Designing a nanobody against ENPP4

A lysine sits between a histidine and a tyrosine on a helix of the human enzyme ENPP4, its long, greasy stem ending in a positive charge. ENPP4 was the target for a nanobody that a script mutated step by step, making each variant from the running best. The structures and binding effects described here were all computed, and however believable they seem, none was measured.

Target sequence: LPPKLLLVSFDGFRADYLKNYEFPHLQNFIKEGVLVEHVKNVFITKTFPNHYSIVTGLYEESHGIVANSMYDAVTKKHFSDSNDKDPFWWNEAVPIWVTNQLQENRSSAAAMWPGTDVPIHDTISSYFMNYNSSVSFEERLNNITMWLNNSNPPVTFATLYWEEPDASGHKYGPEDKENMSRVLKKIDDLIGDLVQRLKMLGLWENLNVIITSDHGMTQCSQDRLINLDSCIDHSYYTLIDLSPVAAILPKINRTEVYNKLKNCSPHMNVYLKEDIPNRFYYQHNDRIQPIILVADEGWTIVLNESSQKLGDHGYDNSLPSMHPFLAAHGPAFHKGYKHSTINIVDIYPMMCHILGLKPHPNNGTFGHTKCLLVDQWCI

Starting nanobody: QVQLVESGGGLVQPGGSLRLSCVASGFTFSGSDRYAIGWFRQAPGKEREGLSSISGSSEGYTSYSDSVKGRFTISRDNAKNTVYLQMNSLKPEDTAVYYCAAGEYIRGSDYWTYDYWGQGTQVTVSS

Predicted starting complex, target first:
């Protein structure tokens, strides 16, 4: 029988939350499985790009989902959180659920994972939910477990997405220990419910489960604002994305726009596209705009003098505050093993290995994750 | 200026029903998944509790807290720029001040900030 894998994301789960808060259910999960303490994600450290990097093994410039807000100058198309369903945006890569369900006698299921309600290369997840943030975790889990138990051809790869702790991290900031403790306790209870449900349905012993996240969260403040309107008139550019990585499409000479912005704040780096640091792997896609602005950690680019967010992400992917974690349990994984760091793009070739899939060309390195797996020699 | 005005509160016996209205002005609610109106309540000495929300999208996505699911129904009338909360099978523990709030609807933000709040309307469930 083909091995089965459930991939779970809790959005915005910063790696050091594990050290700073109590997670009895997640710690039991880890004790019987594996932990990767830090996952180095891709730049920009935003939700849509990093979820697609997990399932494609590609940097953002290669899979084409380069931000949560994008513009394509050739087609004049716009991408946003509320306008994400055009396959045009997703078709620069092949996500693992498409590869999986194209195999003989296999299907894929999805509960809200970004992109799974979109036909990609004319193929949509075999079972899926249209995105709706109002659907409870319990209902998402009910659908996933129903599909894992009752589908023909069998579901061998499933995804499950939950919006917390990202939403609360934005609202309270990661330094608000009282509110974040309450939020994270609820998430741990959801993990307990997940494990209990899988046990009760007889799935637990033969299902591989990965619990991970896309990025972390850093504290913001009204004292750390960069007011773009103070530096440049709106008429000189089209704003594609704002903070903490602004995407600037010049309406006048690009050098003139750059010169107006470069001294705007000591807390913001201004890059011409060709000058974006190579370590970001964030240059070679037409959806990356001619000028980007990258705020320092904890700084917010605004058009007015205020911001409603107390926490944010999207910053430099070298920052530990931007890093999530990965935990896994199941027949493919060791028990009680801890690993320090992997790259988020490494998750894809590992998942392909577990599922017996031939990976598409990607940026991940299987060797980085082989020590997690029982069938690999790790010395 | 964005304003929200609640109405329809009052005294009701246990098991009864009320319909709350939230009239918005200063912005148009419909037209995008990015905008939402939610209902909240606060009983004396308790924290404010989120009850239900409805998005401005053409689909009108809704959510409900476990405490009211199956008893309360949120709906909207775009022509009147109004959101309703139909409250059925009311219990004494539903006694609270009920607020509507408007904010930007963003994926995954069940808990995050509504920027504009109404003044509240009292609901009392008592025999």
């Amino acid at each position: 029988l083909p091995p089965k894998l459930l991939l779970v994301s809790f959005d915005g789960f910063r790696a050091d939350y594990l050290k700073n808060y109590e997670f009895p259910h997640l710690q039991n999960f880890i004790k019987e499985g594996v932990l990767v303490e830090h996952v180095k994600n891709v730049f920009i450290t935003k939700t849509f790009p990093n979820h697609y990097s997990i399932v494609t093994g590609l940097y953002e410039e290669s899979h084409g989902i380069v931000a949560n807000s994008m513009y394509d100058a050739v087609t004049k198309k716009h991408f946003s959180d509320s306008n994400d369903k055009d396959p045009f945006w997703w078709n620069e890569a092949v996500p693992i659920w498409v590869t999986n369900q194209l195999q003989e006698n296999r299907s894929s299921a999805a509960a809200m994972w970004p992109g799974t309600d979109v036909p990609i290369h004319d193929t949509i997840s075999s079972y899926f939910m249209n995105y709706n943030s109002s659907v409870s975790f319990e209902e998402r889990l009910n659908n996933i477990t129903m599909w894992l138990n009752n589908s023909n051809p069998p579901v061998t790869f499933a995804t499950l997405y939950w919006e917390e702790p990202d939403a609360s991290g934005h609202k309270y900031g990661p330094e608000d220990k009282e509110n974040m403790s309450r939020v994270l306790k609820k998430i741990d209870d959801l993990i307990g419910d997940l494990v209990q449900r899988l046990k009760m349905l007889g799935l637990w012993e033969n299902l591989n489960v990965i619990i991970t996240s896309d990025h972390g969260m850093t504290q913001c403040s009204q004292d750390r604002l960069i007011n773009l309107d103070s530096c440049i008139d709106h008429s000189y550019y089209t704003l594609i994305d704002l903070s903490p990585v602004a995407a600037i499409l010049p309406k006048i000479n690009r050098t003139e726009v750059y010169n107006k912005l470069k001294n705007c704040s000591p807390h913001m780096n201004v890059y011409l596209k060709e000058d974006i640091p190579n370590r970001f792997y964030y240059q070679h896609n037409d959806r990356i705009q001619p000028i980007i602005l990258v705020a320092d950690e904890g700084w917010t680019i605004v058009l007015n003098e205020s911001s409603q967010k107390l926490g944010d992400h999207g910053y430099d992917n070298s920052l530990p505050s931007m890093h999530p974690f990965l935990a896994a349990h199941g027949p493919a994984f060791h028990k009680g093993y801890k690993h320090s760091t992997i790259n988020i793009v490494d998750i894809y070739p590992m998942m392909c290995h577990i599922l017996g899939l031939k990976p598409h060309p990607n940026n991940g390195t299987f060797g980085h994750t082989k020590c997690l797996l029982v069938d690999q020699w790790c010395i | 200026q964005v304003q929200l005005v609640e109405s329809g509160g009052g005294l009701v016996q246990p098991g009864g029903s009320l319909r709350l209205s939230c009239v918005a002005s200063g912005f148009t609610f419909s037209g995008s998944d990015r905008y939402a109106i939610g209902w909240f309540r606060q009983a004396p000495g308790k924290e404010r509790e989120g009850l239900s929300s409805i998005s401005g999208s053409s689909e009108g996505y809704t959510s409900y807290s476990d405490s009211v699911k199956g008893r309360f129904t949120i709906s909207r009338d775009n022509a009147k720029n109004t959101v309703y909360l139909q409250m059925n099978s009311l219990k004494p523990e539903d006694t609270a001040v009920y607020y509507c709030a408007a904010g930007e609807y963003i994926r995954g933000s069940d808990y995050w900030t509504y920027d504009y709040w109404g003044q509240g309307t009292q609901v009392t469930v008592s025999s």

Residues are numbered sequentially along each chain, without antibody conventions, and CDR1 to CDR3 are the nanobody's binding loops. The starting design had no reliable placement on the target.

1. R34Y in CDR1 traded a positive charge for an aromatic ring, while S57K added a positive charge to CDR2. Neither old residue had contacts that could be trusted. The variant came out level with the start in the prediction and was dropped. Its placement was too uncertain to interpret.

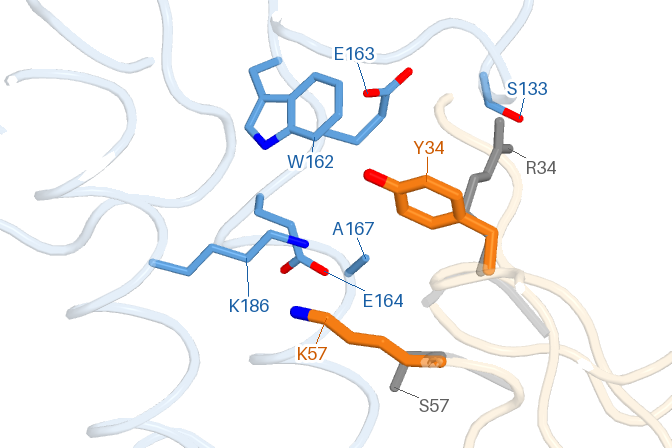
R34Y and S57K with target S133, W162, E163, E164, A167 and K186, with the old binder overlaid on the new pose, old side chains in gray, new ones in orange and target residues in blue. These views use one predicted model apiece and draw its polar contacts as dashes; the text counts only contacts that most of the models share.

2. R34Y was next paired with T62E, which put an acid in CDR2, again at positions with no known partners. Predicted binding stayed just as poor, with no dependable interface, and the start remained the running best.

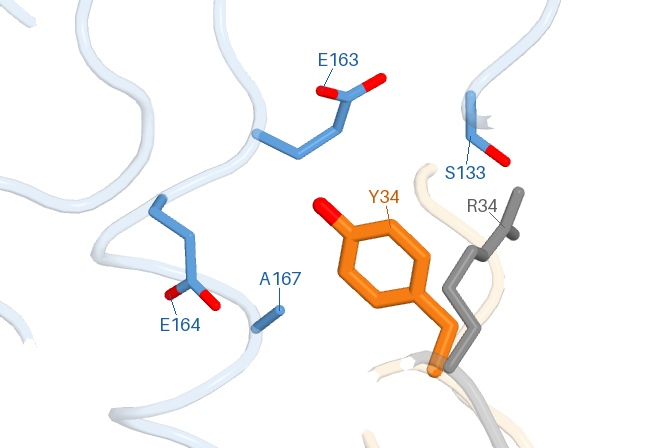
R34Y in an overlay of the old and new binders, with target S133, E163, E164 and A167.

3. R107M and W112Q removed a charge and a large ring from CDR3, a loop with no defined contacts in the start. The prediction was no better and no worse. The nanobody still lacked a convincing site, and neither mutation was kept.

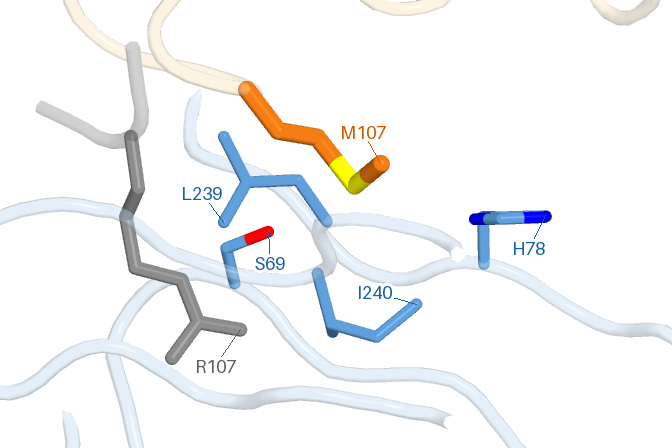
R107M in overlay, with target S69, H78, L239 and I240.

4. R34Y returned alongside G103S, which gave a flexible CDR3 glycine a small polar side chain. Neither old residue had an assignable partner. The variant fared as poorly as the start in the prediction, yet became the running best. Both mutations were carried forward without evidence of a useful contact.

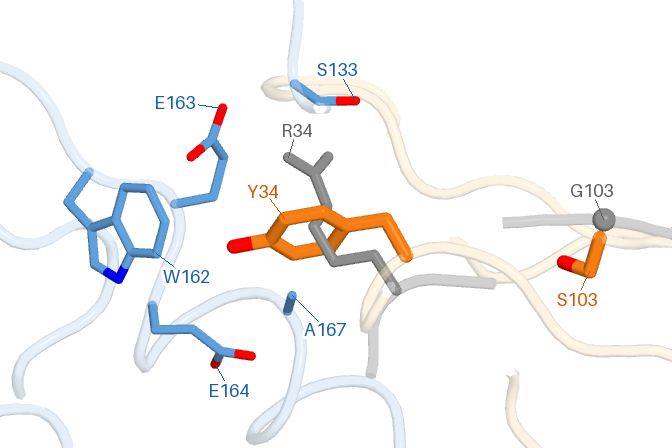
R34Y and G103S in overlay, with target S133, W162, E163, E164 and A167.

5. Y34S, Y61D, I106H, R107N and S109R changed all three loops of the still unplaced nanobody, largely toward polar side chains. The prediction showed no change, and the variant was discarded. There was again no credible interface to explain the result.

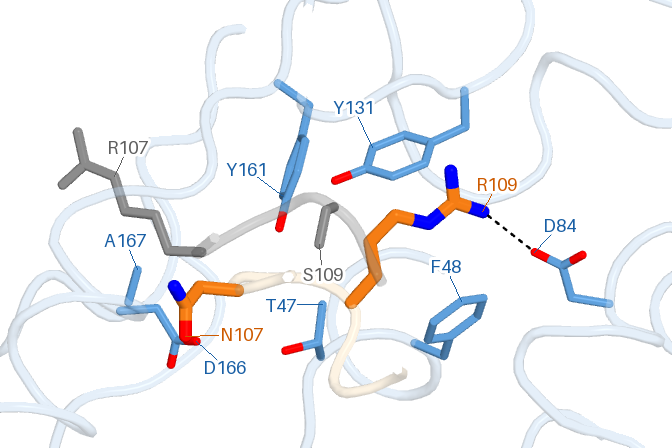
R107N and S109R in overlay, with target T47, F48, D84, Y131, Y161, D166 and A167.

6. Y35S, S53T, Y61F, S103G and Y111H replaced three tyrosines, enlarged a serine and restored the CDR3 glycine. None of the old residues had established contacts. This variant came out far ahead in the prediction and became the running best. The nanobody now had a defined position, with its T53 hydrogen-bonded to target K171 and its F61 resting against target R182. Its S35, G103 and H111 made no consistent contact. Shedding bulky rings or regaining glycine's flexibility may have let the loops settle, but no single mutation could be credited.

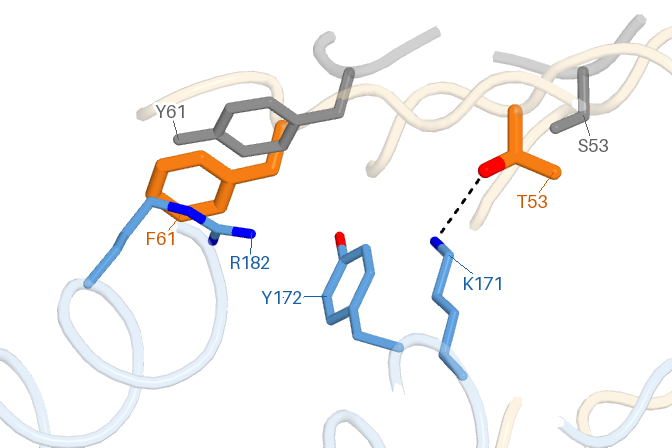
Y61F and S53T with target K171, Y172 and R182.

7. T53D put an acid in place of the threonine that hydrogen-bonded to target K171. Predicted binding was about the same, and the running best kept T53. The aspartate formed a salt bridge with that lysine. Burying charged groups means stripping away their water, a cost that may have cancelled the added attraction.

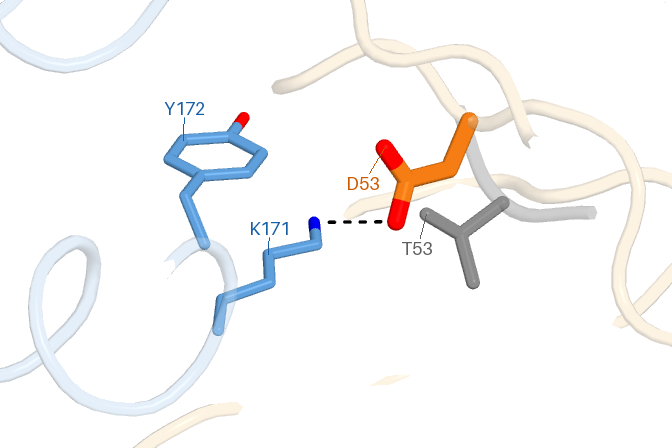
T53D with target K171 and Y172.

8. D33E, T53Y, Y105H, R107I and D110G came together. Binder D33 had touched target W162 and paired with K186, while binder T53 had bonded to target K171. In CDR3, Y105 had hydrogen-bonded to target D166 and lain against A167 and H170. Binder R107 had reached among target F48, P114, Y131 and Y161, forming salt bridges with D84 and D117, and binder D110 had engaged target K46, H170 and H313. The variant was predicted to impair binding severely and was rejected. No reliable placement survived. Losing the charges at 107 and 110 was a plausible cause, although the other mutations could have contributed.

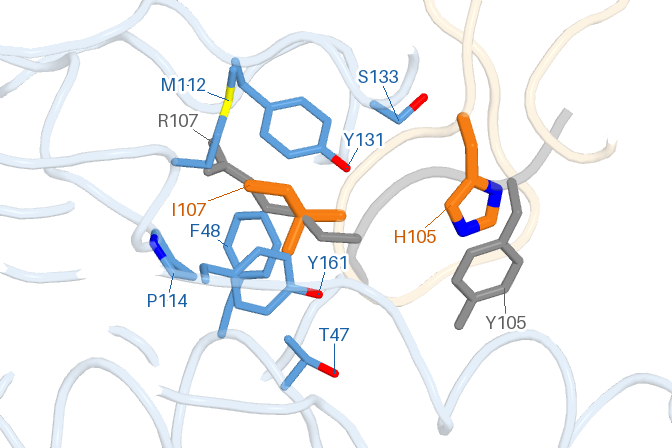
R107I and Y105H with target T47, F48, M112, P114, Y131, S133 and Y161.

9. D33Q, Y34V, F61T and W112Y neutralized an acid and shrank three aromatic residues. Binder D33 had paired with target K186, and binder Y34 had nestled against target S133, W162, E163, E164 and A167, making hydrogen bonds there too. Binder F61 had leaned on target R182, and binder W112 on target A167 and K171. In the prediction this variant fell far behind, and it was set aside. The nanobody no longer had a clear position, perhaps because it had lost too much ring surface along with a salt bridge.

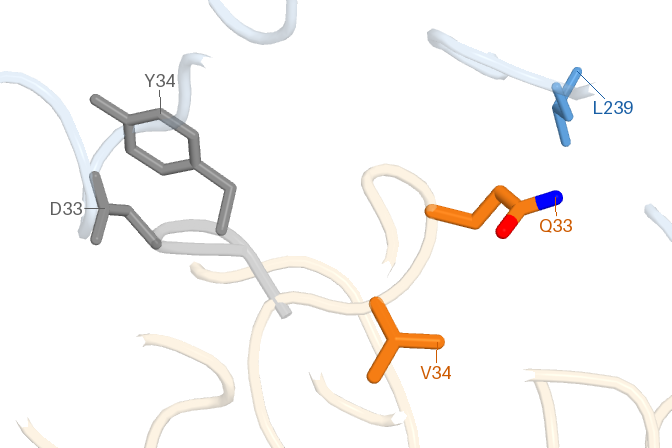
Y34V and D33Q in overlay, with target L239.

10. The next variant combined Y34F, T53D, S55Y, G60S and G103D. Binder Y34 had hydrogen-bonded to target W162 and the backbone of E163 and E164, and binder T53 to target K171. The other three had no lasting contacts. The combination was predicted to improve binding greatly and became the running best. Binder F34 kept the tyrosine's packing without its hydrogen bonds, and binder D53 formed a salt bridge with target K171. The new Y55 lay against target K171 and Y172 and hydrogen-bonded to S168, while binder S60 and D103 found no regular partner. Elsewhere, binder F61, T62 and E104 gained contacts with target V183, Y172 and S133, respectively, and binder E59 lost a salt bridge to target K186. Enclosing the target's K171 more fully was a likely benefit. Since T53D alone had changed little, the gain presumably required at least one of its companions.

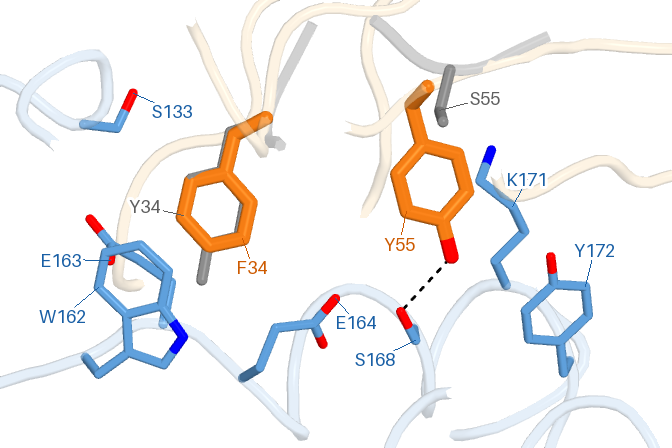
Y34F and S55Y with target S133, W162, E163, E164, S168, K171 and Y172.

11. S35T added a methyl group to a CDR1 serine with no consistent target contact. The variant probably came out behind in the prediction and was not kept. T35 only grazed target S134. Binder S109 gained a contact with target D81, but binder D33 lost its salt bridge to target K186, suggesting that the branched side chain had nudged CDR1.

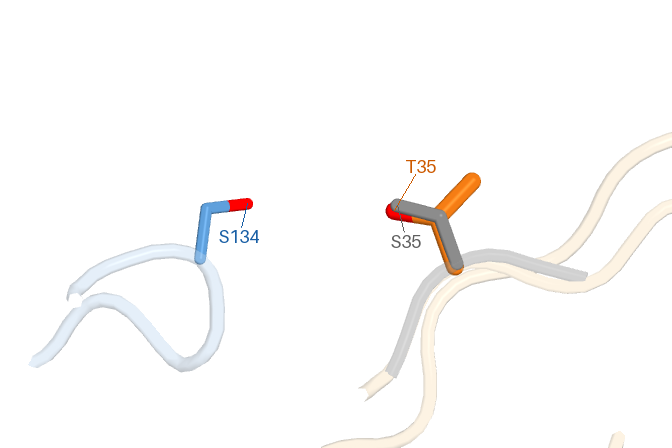
S35T with target S134.

12. H111L put a leucine in place of a CDR3 histidine that by now rested on target K309. The prediction hardly moved, so the histidine stayed. Leucine lay against the same lysine, with some reshuffling of contacts elsewhere. Simple packing seemed to be enough here.

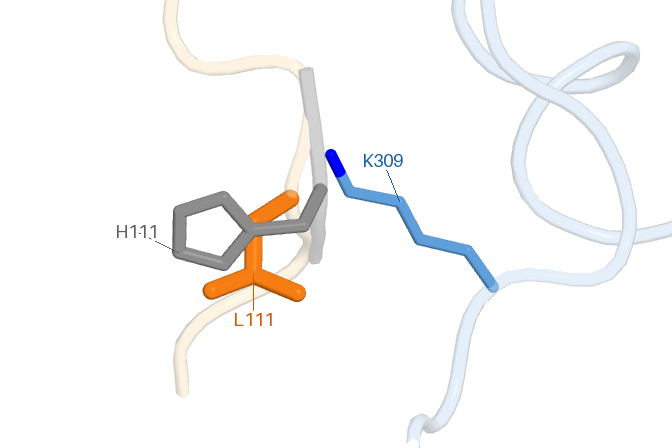
H111L with target K309.

13. S35T was combined with F61Y. Binder S35 had no regular partner, whereas binder F61 had covered target R182, V183 and K186. The pair was predicted to impair binding and was dropped. Y61 held on to target R182 and V183 but not K186, and T35 made no stable contact. Despite gains elsewhere, including a salt bridge from binder R107 to target D117, the bridge from binder D33 to target K186 vanished again. That repeated loss cast suspicion on S35T.

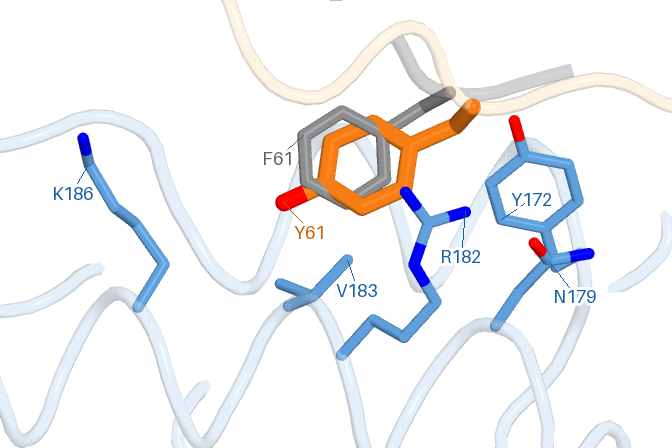
F61Y with target Y172, N179, R182, V183 and K186.

14. F61Y alone added a hydroxyl to the ring lying on target R182, V183 and K186. It came out about even in the prediction, and F61 was retained. The tyrosine again touched R182 and V183, while binder S58 picked up a hydrogen bond to target K186. Either ring apparently suited this spot, making S35T the likelier source of the previous setback.

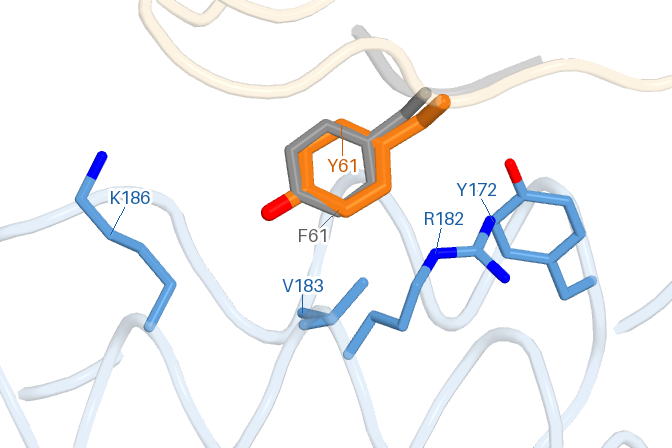
F61Y with target Y172, R182, V183 and K186.

The best design overall was variant 10, which came out far ahead of the start in the prediction and had a confidently modelled interface. Relative to the start, it carried R34F, Y35S, S53D, S55Y, G60S, Y61F, G103D and Y111H.

Final nanobody: QVQLVESGGGLVQPGGSLRLSCVASGFTFSGSDFSAIGWFRQAPGKEREGLSDIYGSSESFTSYSDSVKGRFTISRDNAKNTVYLQMNSLKPEDTAVYYCAADEYIRGSDHWTYDYWGQGTQVTVSS

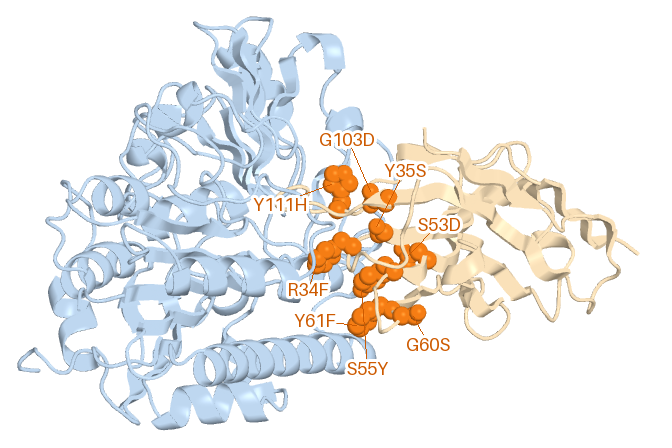
The final complex, with the target in pale blue, the binder in pale orange and side chains that differ from the start as orange spheres.

Against ENPP4, the predictions favored aromatic packing supported by complementary charges. In CDR1, that meant an acid at 33 for target K186 and a ring at 34, with no hydroxyl required, against target W162 to E164. Target K171 was surrounded by the binder's aspartate at 53, tyrosine at 55 and tryptophan at 112, although threonine had served about as well at 53 in an earlier design. Phenylalanine or tyrosine at 61 covered target R182 and V183. In CDR3, the favored design used Y105 to bond with target D166, R107 to reach past the target's aromatic rings to D84, and D110 to pair with target K46. Position 111 accepted histidine or leucine.

The predictions leaned toward keeping a small serine at binder position 35 and avoiding threonine there. They strongly disfavored the variants that stripped the charges from 107 and 110 or the rings from 34 and 61, though those losses were tested only alongside other mutations.